Mutations in a minibinder modelled against a sigma-24 subunit

The target is the RNA polymerase sigma-24 subunit from a bacterium of the Terrabacteria group, possibly just one domain of it. Its binding site is built largely from loops, with nonpolar patches alongside charged side chains.

Target sequence: MALLQRYMDAVARVDIDAMVELVREDVVLTMPPNPFWFTSRDAMFAFIRPNLDPASPMFVGHWRTLPVRVNGQLGMAGYLQRPGTSVFRAQLIDVLRIEDGRVAQITTFEPHLFPAFGLPMTL

Starting binder, 91 residues in three helices: MTKDETAEVLIDDIRDEIKQIRNMASKSTEAEVFAFAIFLLISIITLVNSILSYYYPGEPEHEKVIQLEALKKEAKKLLKEVEKLYERARQ

In silico complex, binder last:
Amino acid sequence: MALLQRYMDAVARVDIDAMVELVREDVVLTMPPNPFWFTSRDAMFAFIRPNLDPASPMFVGHWRTLPVRVNGQLGMAGYLQRPGTSVFRAQLIDVLRIEDGRVAQITTFEPHLFPAFGLPMTL
Amino acid sequence: MTKDETAEVLIDDIRDEIKQIRNMASKSTEAEVFAFAIFLLISIITLVNSILSYYYPGEPEHEKVIQLEALKKEAKKLLKEVEKLYERARQ
């Protein structure tokens, strides 16, 4: 739970250095059904970093997060407010596997799962 | 909010996001930009499917369903275009 809360806080404040610190170097990130997946922290953050920089044309916006349980595993429901909008929209659920006090695996699910877990589609 | 009010907010947001993705892809030659656009478009399509299945099951003639199906078609078309850009850019 404490690691989940730190992960959620780092995402919500877009603290990339904090996010990197929480994740193992050999982390595996999968995003079904998306064809892109990563098997190292460096590769994962090379993909993610441009999306989090407000100066980047790929900047996605601001996040709010809620904890969720997914079949007994720790998860984070992410809600995204795109630049120039007022709504935080259901965007993803990250399910975390923790090993030796750090995130070893992240499975990112699409927002179609939000109703199944009783989560609102907007905040 | 009612389901129709929630759907309207999401439809407006999705429509704007598709425009943003198209603009981003049209201004780039970078594979990583196209990969991210693909990720976002797949997320849009799954979001639309979720709204249709949870809020409007069996209501094919509802005005929100018509709008959502049009957005899904638009997102799928753009996805095919960006996939071609991605394959060329990563060669």

All structures and outcomes here are computed predictions about the interface, not experimental measurements. Each round mutates the running best, initially the starting binder, and is compared with it. Residues belong to the binder unless marked as the target's.

Round 1 makes p.Thr6Ile + p.Glu8Gln in helix 1, where Thr6 grazes target Thr122 and Glu8 has no lasting contact. Predicted binding is about the same, and the starting binder is kept. Ile6 still only grazes that threonine and Gln8 finds no partner, so both seem peripheral in this pose.

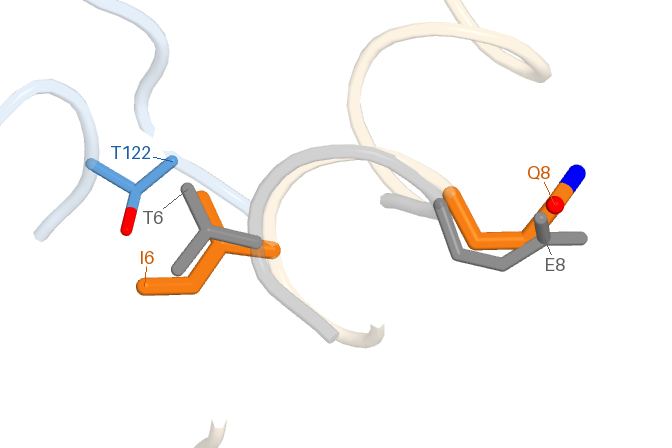
The p.Thr6Ile + p.Glu8Gln mutations near target Thr122, with old side chains gray, new ones orange and target residues blue. The close-ups each come from a single predicted structure, whose polar contacts are dashed; only those that persist from model to model count as bonds in the text.

In round 2, p.Leu10Ile + p.Ala35Phe changes a helix 1 leucine resting on target Arg89 and Thr122 and a helix 2 alanine against target Phe36. The calculation has no clear preference, so neither is kept. Ile10 preserves the leucine's contacts, as suits a similar hydrophobe. Phe35 additionally reaches target Phe47, without evident benefit.

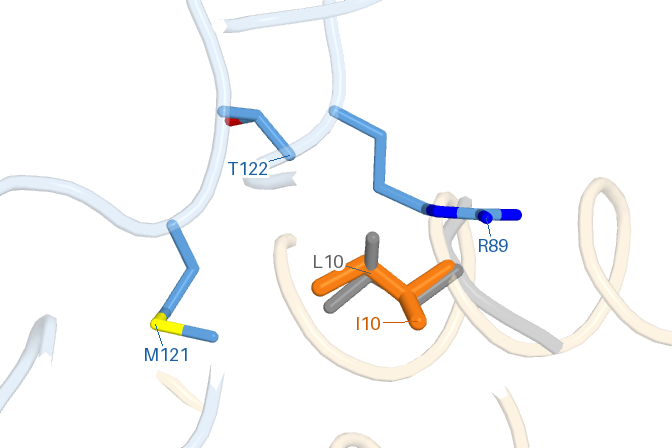
The p.Leu10Ile mutation beside target Arg89, Met121 and Thr122.

Round 3, p.Leu10Pro + p.Ile42Leu, alters the same leucine and a helix 2 isoleucine lying against target Pro33 and Asn34. The pair is strongly disfavored by the calculation and dropped. No reliable binding pose emerges. Proline, which lacks the amide hydrogen needed within a helix, is the likelier cause, though it is not tested alone.

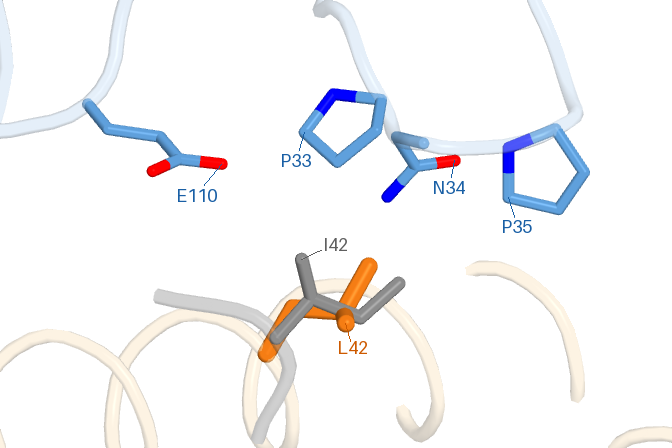
The p.Ile42Leu mutation near target Pro33, Asn34, Pro35 and Glu110.

Round 4 brings p.Val33Met + p.Ser43Gly to helix 2. Val33 touches target Met58, and Ser43 hydrogen-bonds to target Glu110. Predicted binding is stronger, making this the running best. Met33 stays against target Met58, while Gly43 loses the hydrogen bond. Farther along, Ser50 bonds to the backbone of target His112 and Tyr55 meets target Met121. A flexible methionine and a smaller residue 43 may let the helix settle better, but their contributions cannot be separated.

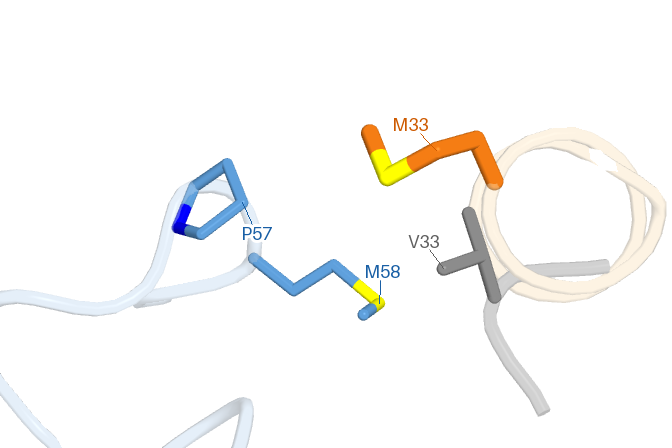
The p.Val33Met mutation beside target Pro57 and Met58.

In round 5, p.Gln20Met + p.Phe39Tyr replaces a helix 1 glutamine hydrogen-bonded to target Arg82 and a helix 2 phenylalanine that currently lacks a stable contact. The calculation disfavors this variant, and it is set aside. Tyr39 reaches target Met31 and Asn34, but Met20 has no partner. The lost hydrogen bond may outweigh the added packing.

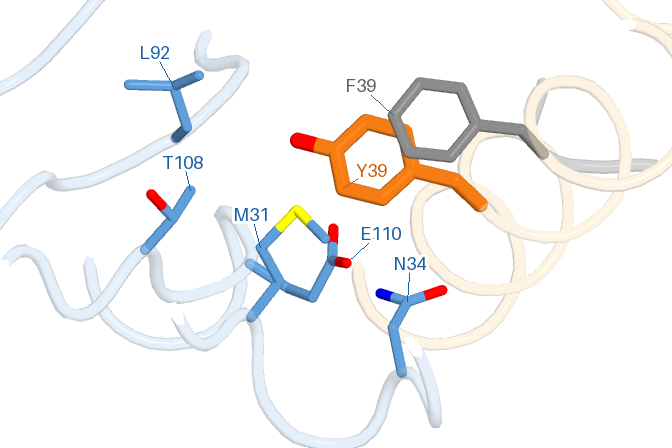
The p.Phe39Tyr mutation among target Met31, Asn34, Leu92, Thr108 and Glu110.

Round 6 tests p.Leu10Glu + p.Glu17Tyr. Leu10 touches target Thr122, while Glu17, also in helix 1, lies against target Arg82 and forms a salt bridge with target Arg89. Predicted binding is much weaker, and both are discarded. The model cannot place the binder confidently, plausibly because a packing residue becomes charged just as a salt bridge is removed.

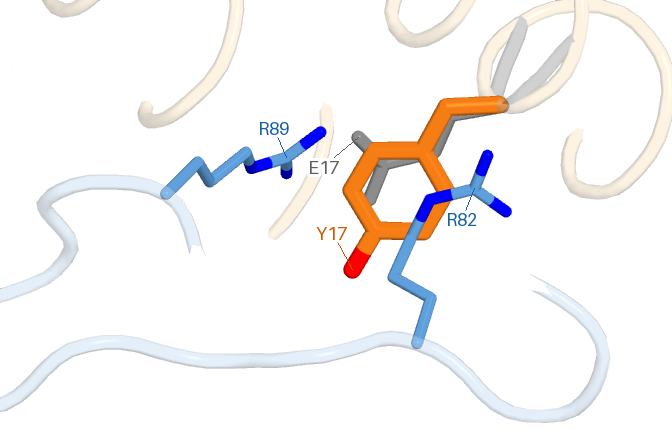
The p.Glu17Tyr mutation by target Arg82 and Arg89, with the variant laid onto the earlier design's pose.

Round 7 combines p.Val9Ile + p.Met33Lys, at residues touching target Val87 and Met58, respectively. Binding is predicted to be weaker, so the running best stands. Both new side chains keep those partners, but Tyr55 leaves target Met121. A charged lysine may suit the nonpolar neighbor poorly, although Ile9 could also contribute.

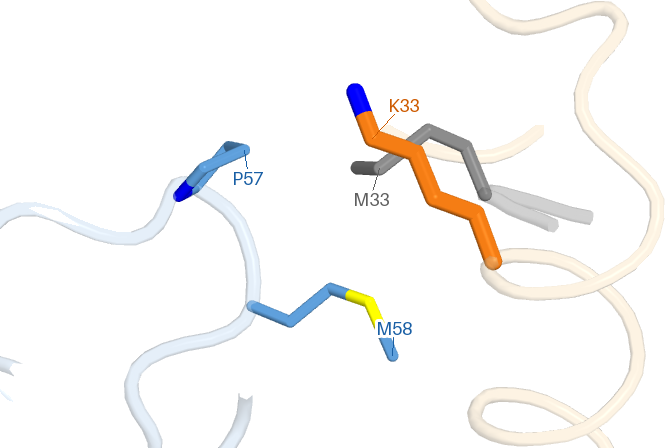
The p.Met33Lys mutation beside target Pro57 and Met58.

Round 8 is p.Thr6Val + p.Asp13Ser. Thr6 skims target Thr122. Asp13, in helix 1, forms salt bridges with target Arg82 and Arg89, makes a backbone hydrogen bond with the former and touches target Val87. The calculation strongly disfavors the pair, which is dropped. No dependable pose is found. Since position 6 tolerated isoleucine, the likelier explanation is that this particular arrangement relies on the aspartate.

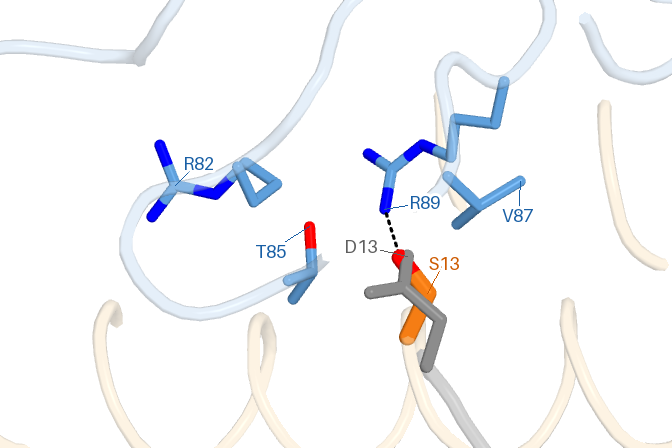
The p.Asp13Ser mutation near target Arg82, Thr85, Val87 and Arg89.

Round 9 applies p.Asp13Glu + p.Asp16Trp + p.Met33Leu, changing that same aspartate, a nearby one salt-bridged to target Arg82, and the methionine on target Met58. Much weaker predicted binding rules the set out. The binder again has no trustworthy placement. Glu13 keeps its charge but is longer, and Trp16 trades charge for bulk, so either could upset the fit against the target's arginines. The role of Leu33 is unresolved.

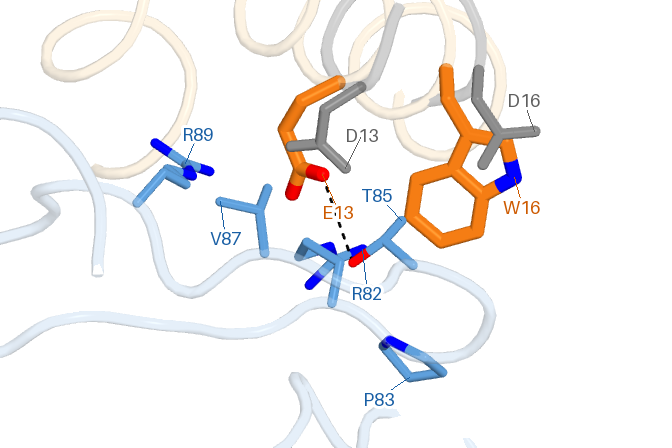
The p.Asp13Glu + p.Asp16Trp mutations near target Arg82, Pro83, Thr85, Val87 and Arg89.

In round 10, p.Asp13Gly + p.Thr46Lys replaces the arginine-bound aspartate and a helix 2 threonine that hydrogen-bonds to target Glu110 and touches target Pro111. Predicted binding is much stronger, and this becomes the running best. The pose shifts: Gly13 only brushes target Arg82 and Arg89, and Lys46 lies against target Asn34 and Pro35. Met1 and Thr6 now reach target Met121, with Thr6 also on target Pro115. Removing the side chain at 13 may permit a seating that serine and glutamate do not, though Lys46 could also drive the shift.

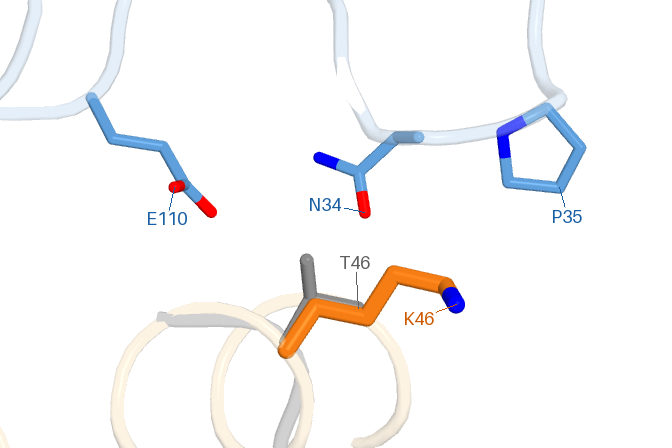
The p.Thr46Lys mutation near target Asn34, Pro35 and Glu110, with the old binder laid onto the new pose.

Round 11 introduces p.Glu17Lys + p.Gln20Lys + p.Glu32Leu. Glu17 now forms a salt bridge with target Arg82, and Gln20 hydrogen-bonds to that arginine and to the backbone of target Phe59 and Val60. Glu32, in helix 2, touches target Met58. The set is heavily disfavored by the calculation and abandoned. No convincing pose remains, probably because the lysines remove these polar links and bring positive charge toward the arginine.

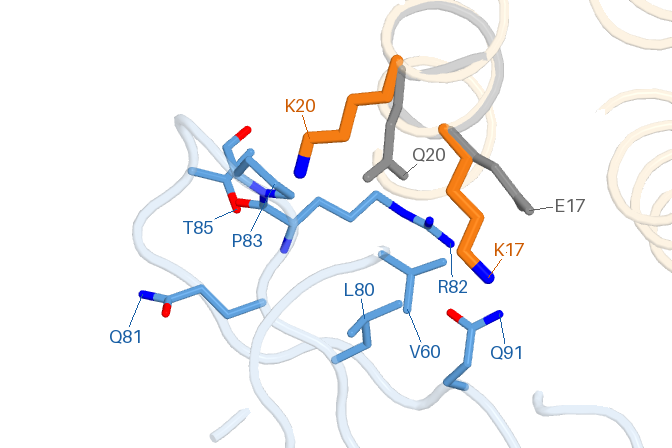
The p.Gln20Lys + p.Glu17Lys mutations near target Val60, Gln81 and Arg82, with the variant laid onto the earlier design's pose.

Round 12 pairs p.Thr6Val + p.Gly43Leu. Thr6 rests on target Pro115 and Met121, while Gly43 scarcely reaches target Glu110. Predicted binding is essentially unchanged, and neither is retained. Val6 keeps the same partners, suggesting the threonine hydroxyl is dispensable. Leu43 meets target Met31 with no apparent gain.

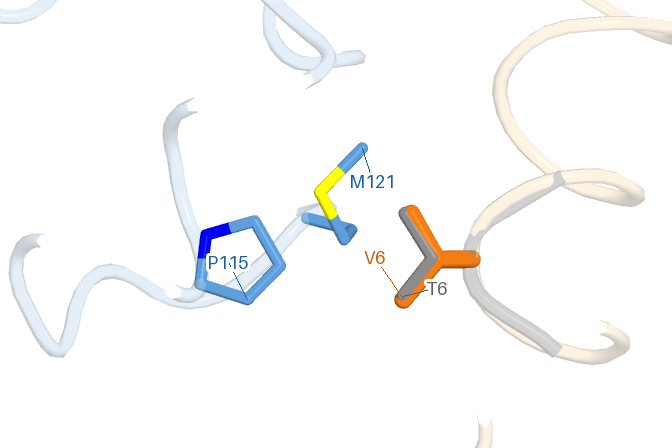
The p.Thr6Val mutation beside target Pro115 and Met121.

Round 13 makes p.Asp12Tyr + p.Phe36Thr + p.Tyr55His. Asp12 grazes target Arg89. Binder Phe36, in helix 2, nestles among target Phe47, Asn51, Met58 and Val60, and Tyr55 lies against target His112 and hydrogen-bonds to its backbone. Predicted binding is far weaker, so the running best stays. The pose shifts, leaving Tyr12 without a partner, Thr36 hydrogen-bonded to target Asn51 and His55 just brushing target Met121. Shrinking both aromatic residues probably costs packing that a new hydrogen bond cannot replace.

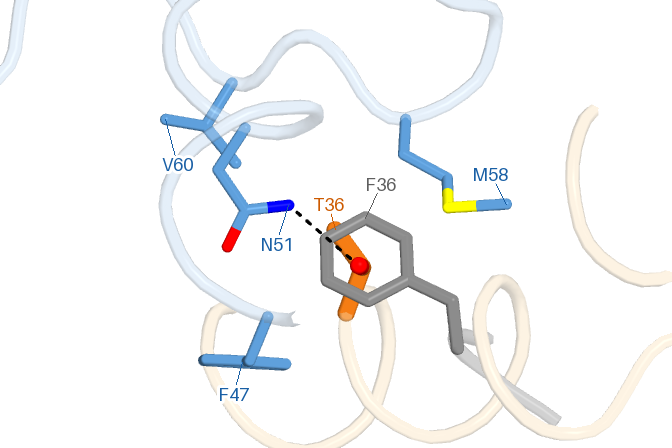
The p.Phe36Thr mutation among target Phe47, Asn51, Met58 and Val60.

In round 14, p.Gly43Leu + p.Lys46Thr + p.Glu81Lys changes the glycine near target Glu110, the lysine on target Asn34 and Pro35, and a helix 3 glutamate with no stable target contact. The calculation favors this variant, which takes over as the running best. Leu43 settles against target Asn34 and Phe36, while Thr46 touches target Pro33 and Asn34 and hydrogen-bonds to the latter. Lys81 makes no lasting contact. Because Leu43 brought no gain alongside Lys46, it may fit better beside the shorter threonine. Restoring Thr46 also shows that the earlier predicted gain can persist without that lysine.

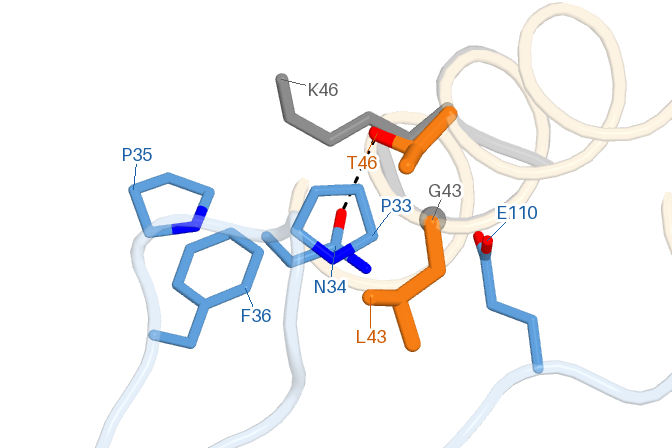
The p.Lys46Thr + p.Gly43Leu mutations near target Pro33, Asn34, Pro35, Phe36 and Glu110.

Round 15 tries p.Asp12Thr + p.Asp16Gly. Asp12 skims target Arg89, with which Asp16 now forms a salt bridge. The prediction is for much weaker binding, and the pair is not kept. The model finds no secure pose. Both mutations remove negative charge near the arginine, and a further glycine may also loosen helix 1.

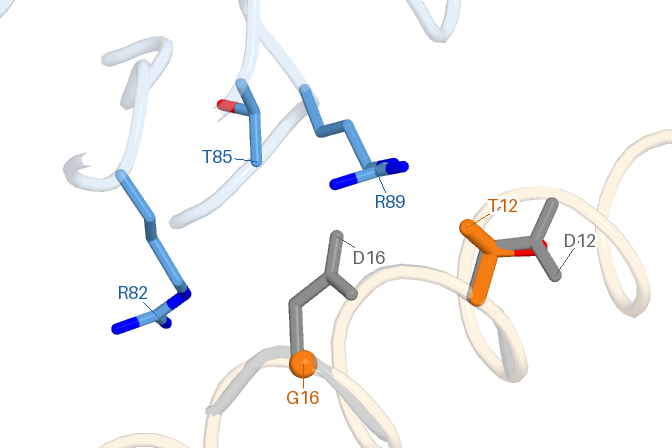
The p.Asp16Gly + p.Asp12Thr mutations near target Arg82, Thr85 and Arg89, with the variant laid onto the earlier design's pose.

Round 16 comprises p.Val9Asp + p.Phe36Tyr + p.Leu47Ala. Val9 contacts target Arg89, Met121 and Thr122, and binder Phe36 occupies its largely nonpolar pocket. Leu47, in helix 2, rests on target Glu110 and Pro111, with a backbone hydrogen bond to the former. The calculation strongly disfavors the combination, which is discarded. In a different pose, Asp9 touches target Thr85 and hydrogen-bonds to target Ser86, Tyr36 retains only target Phe47 and Met58, and Ala47 loses contact. Each mutation reduces nonpolar character, so they may share responsibility.

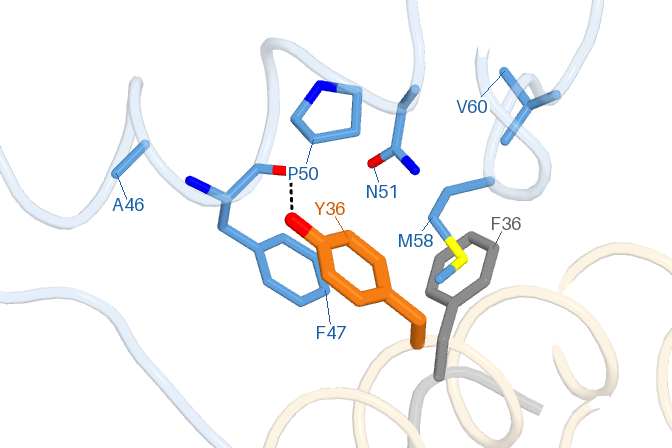
The p.Phe36Tyr mutation among target Ala46, Phe47, Pro50, Asn51, Met58 and Val60.

The overall best is the round 14 design, which differs from the start by p.Asp13Gly + p.Val33Met + p.Ser43Leu + p.Glu81Lys. Its interface is modelled with confidence, and its predicted binding is much stronger than the starting binder's.

Final sequence: MTKDETAEVLIDGIRDEIKQIRNMASKSTEAEMFAFAIFLLILIITLVNSILSYYYPGEPEHEKVIQLEALKKEAKKLLKKVEKLYERARQ

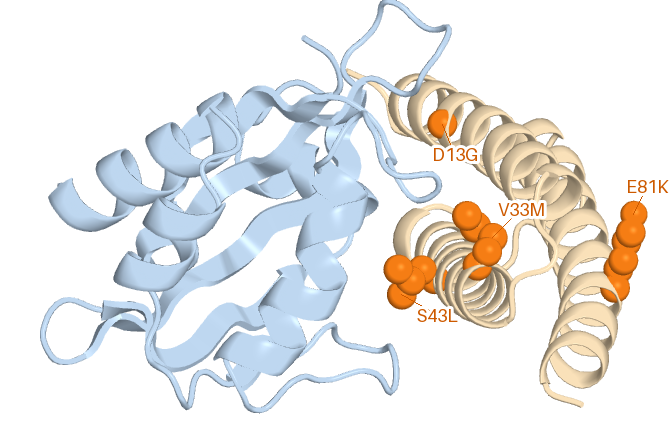
The whole final complex, with the target pale blue, the binder pale orange and side chains that differ from the start as orange spheres.

For this target, the predictions favor extensive nonpolar packing supported by well-placed polar groups, although no mutation is tested singly. On helix 2, they favor phenylalanine at 36 among target Phe47, Met58 and Val60, methionine at 33 against target Pro57 and Met58, and Leu43 with Thr46 along the target's Pro33 to Phe36 loop. Leu47 and Tyr55 cover the target's Glu110 to His112 stretch. On helix 1, they favor nonpolar residues at 9 and 10 against target Met121, glycine at 13, acids at 16 and 17 for target Arg89 and Arg82, and a hydrogen-bonding glutamine at 20. Position 6 accepts threonine or valine. The calculations argue against proline within helix 1, charge at 9, 10 or 33, lysines facing target Arg82, and smaller or more polar replacements at 36, 47 and 55.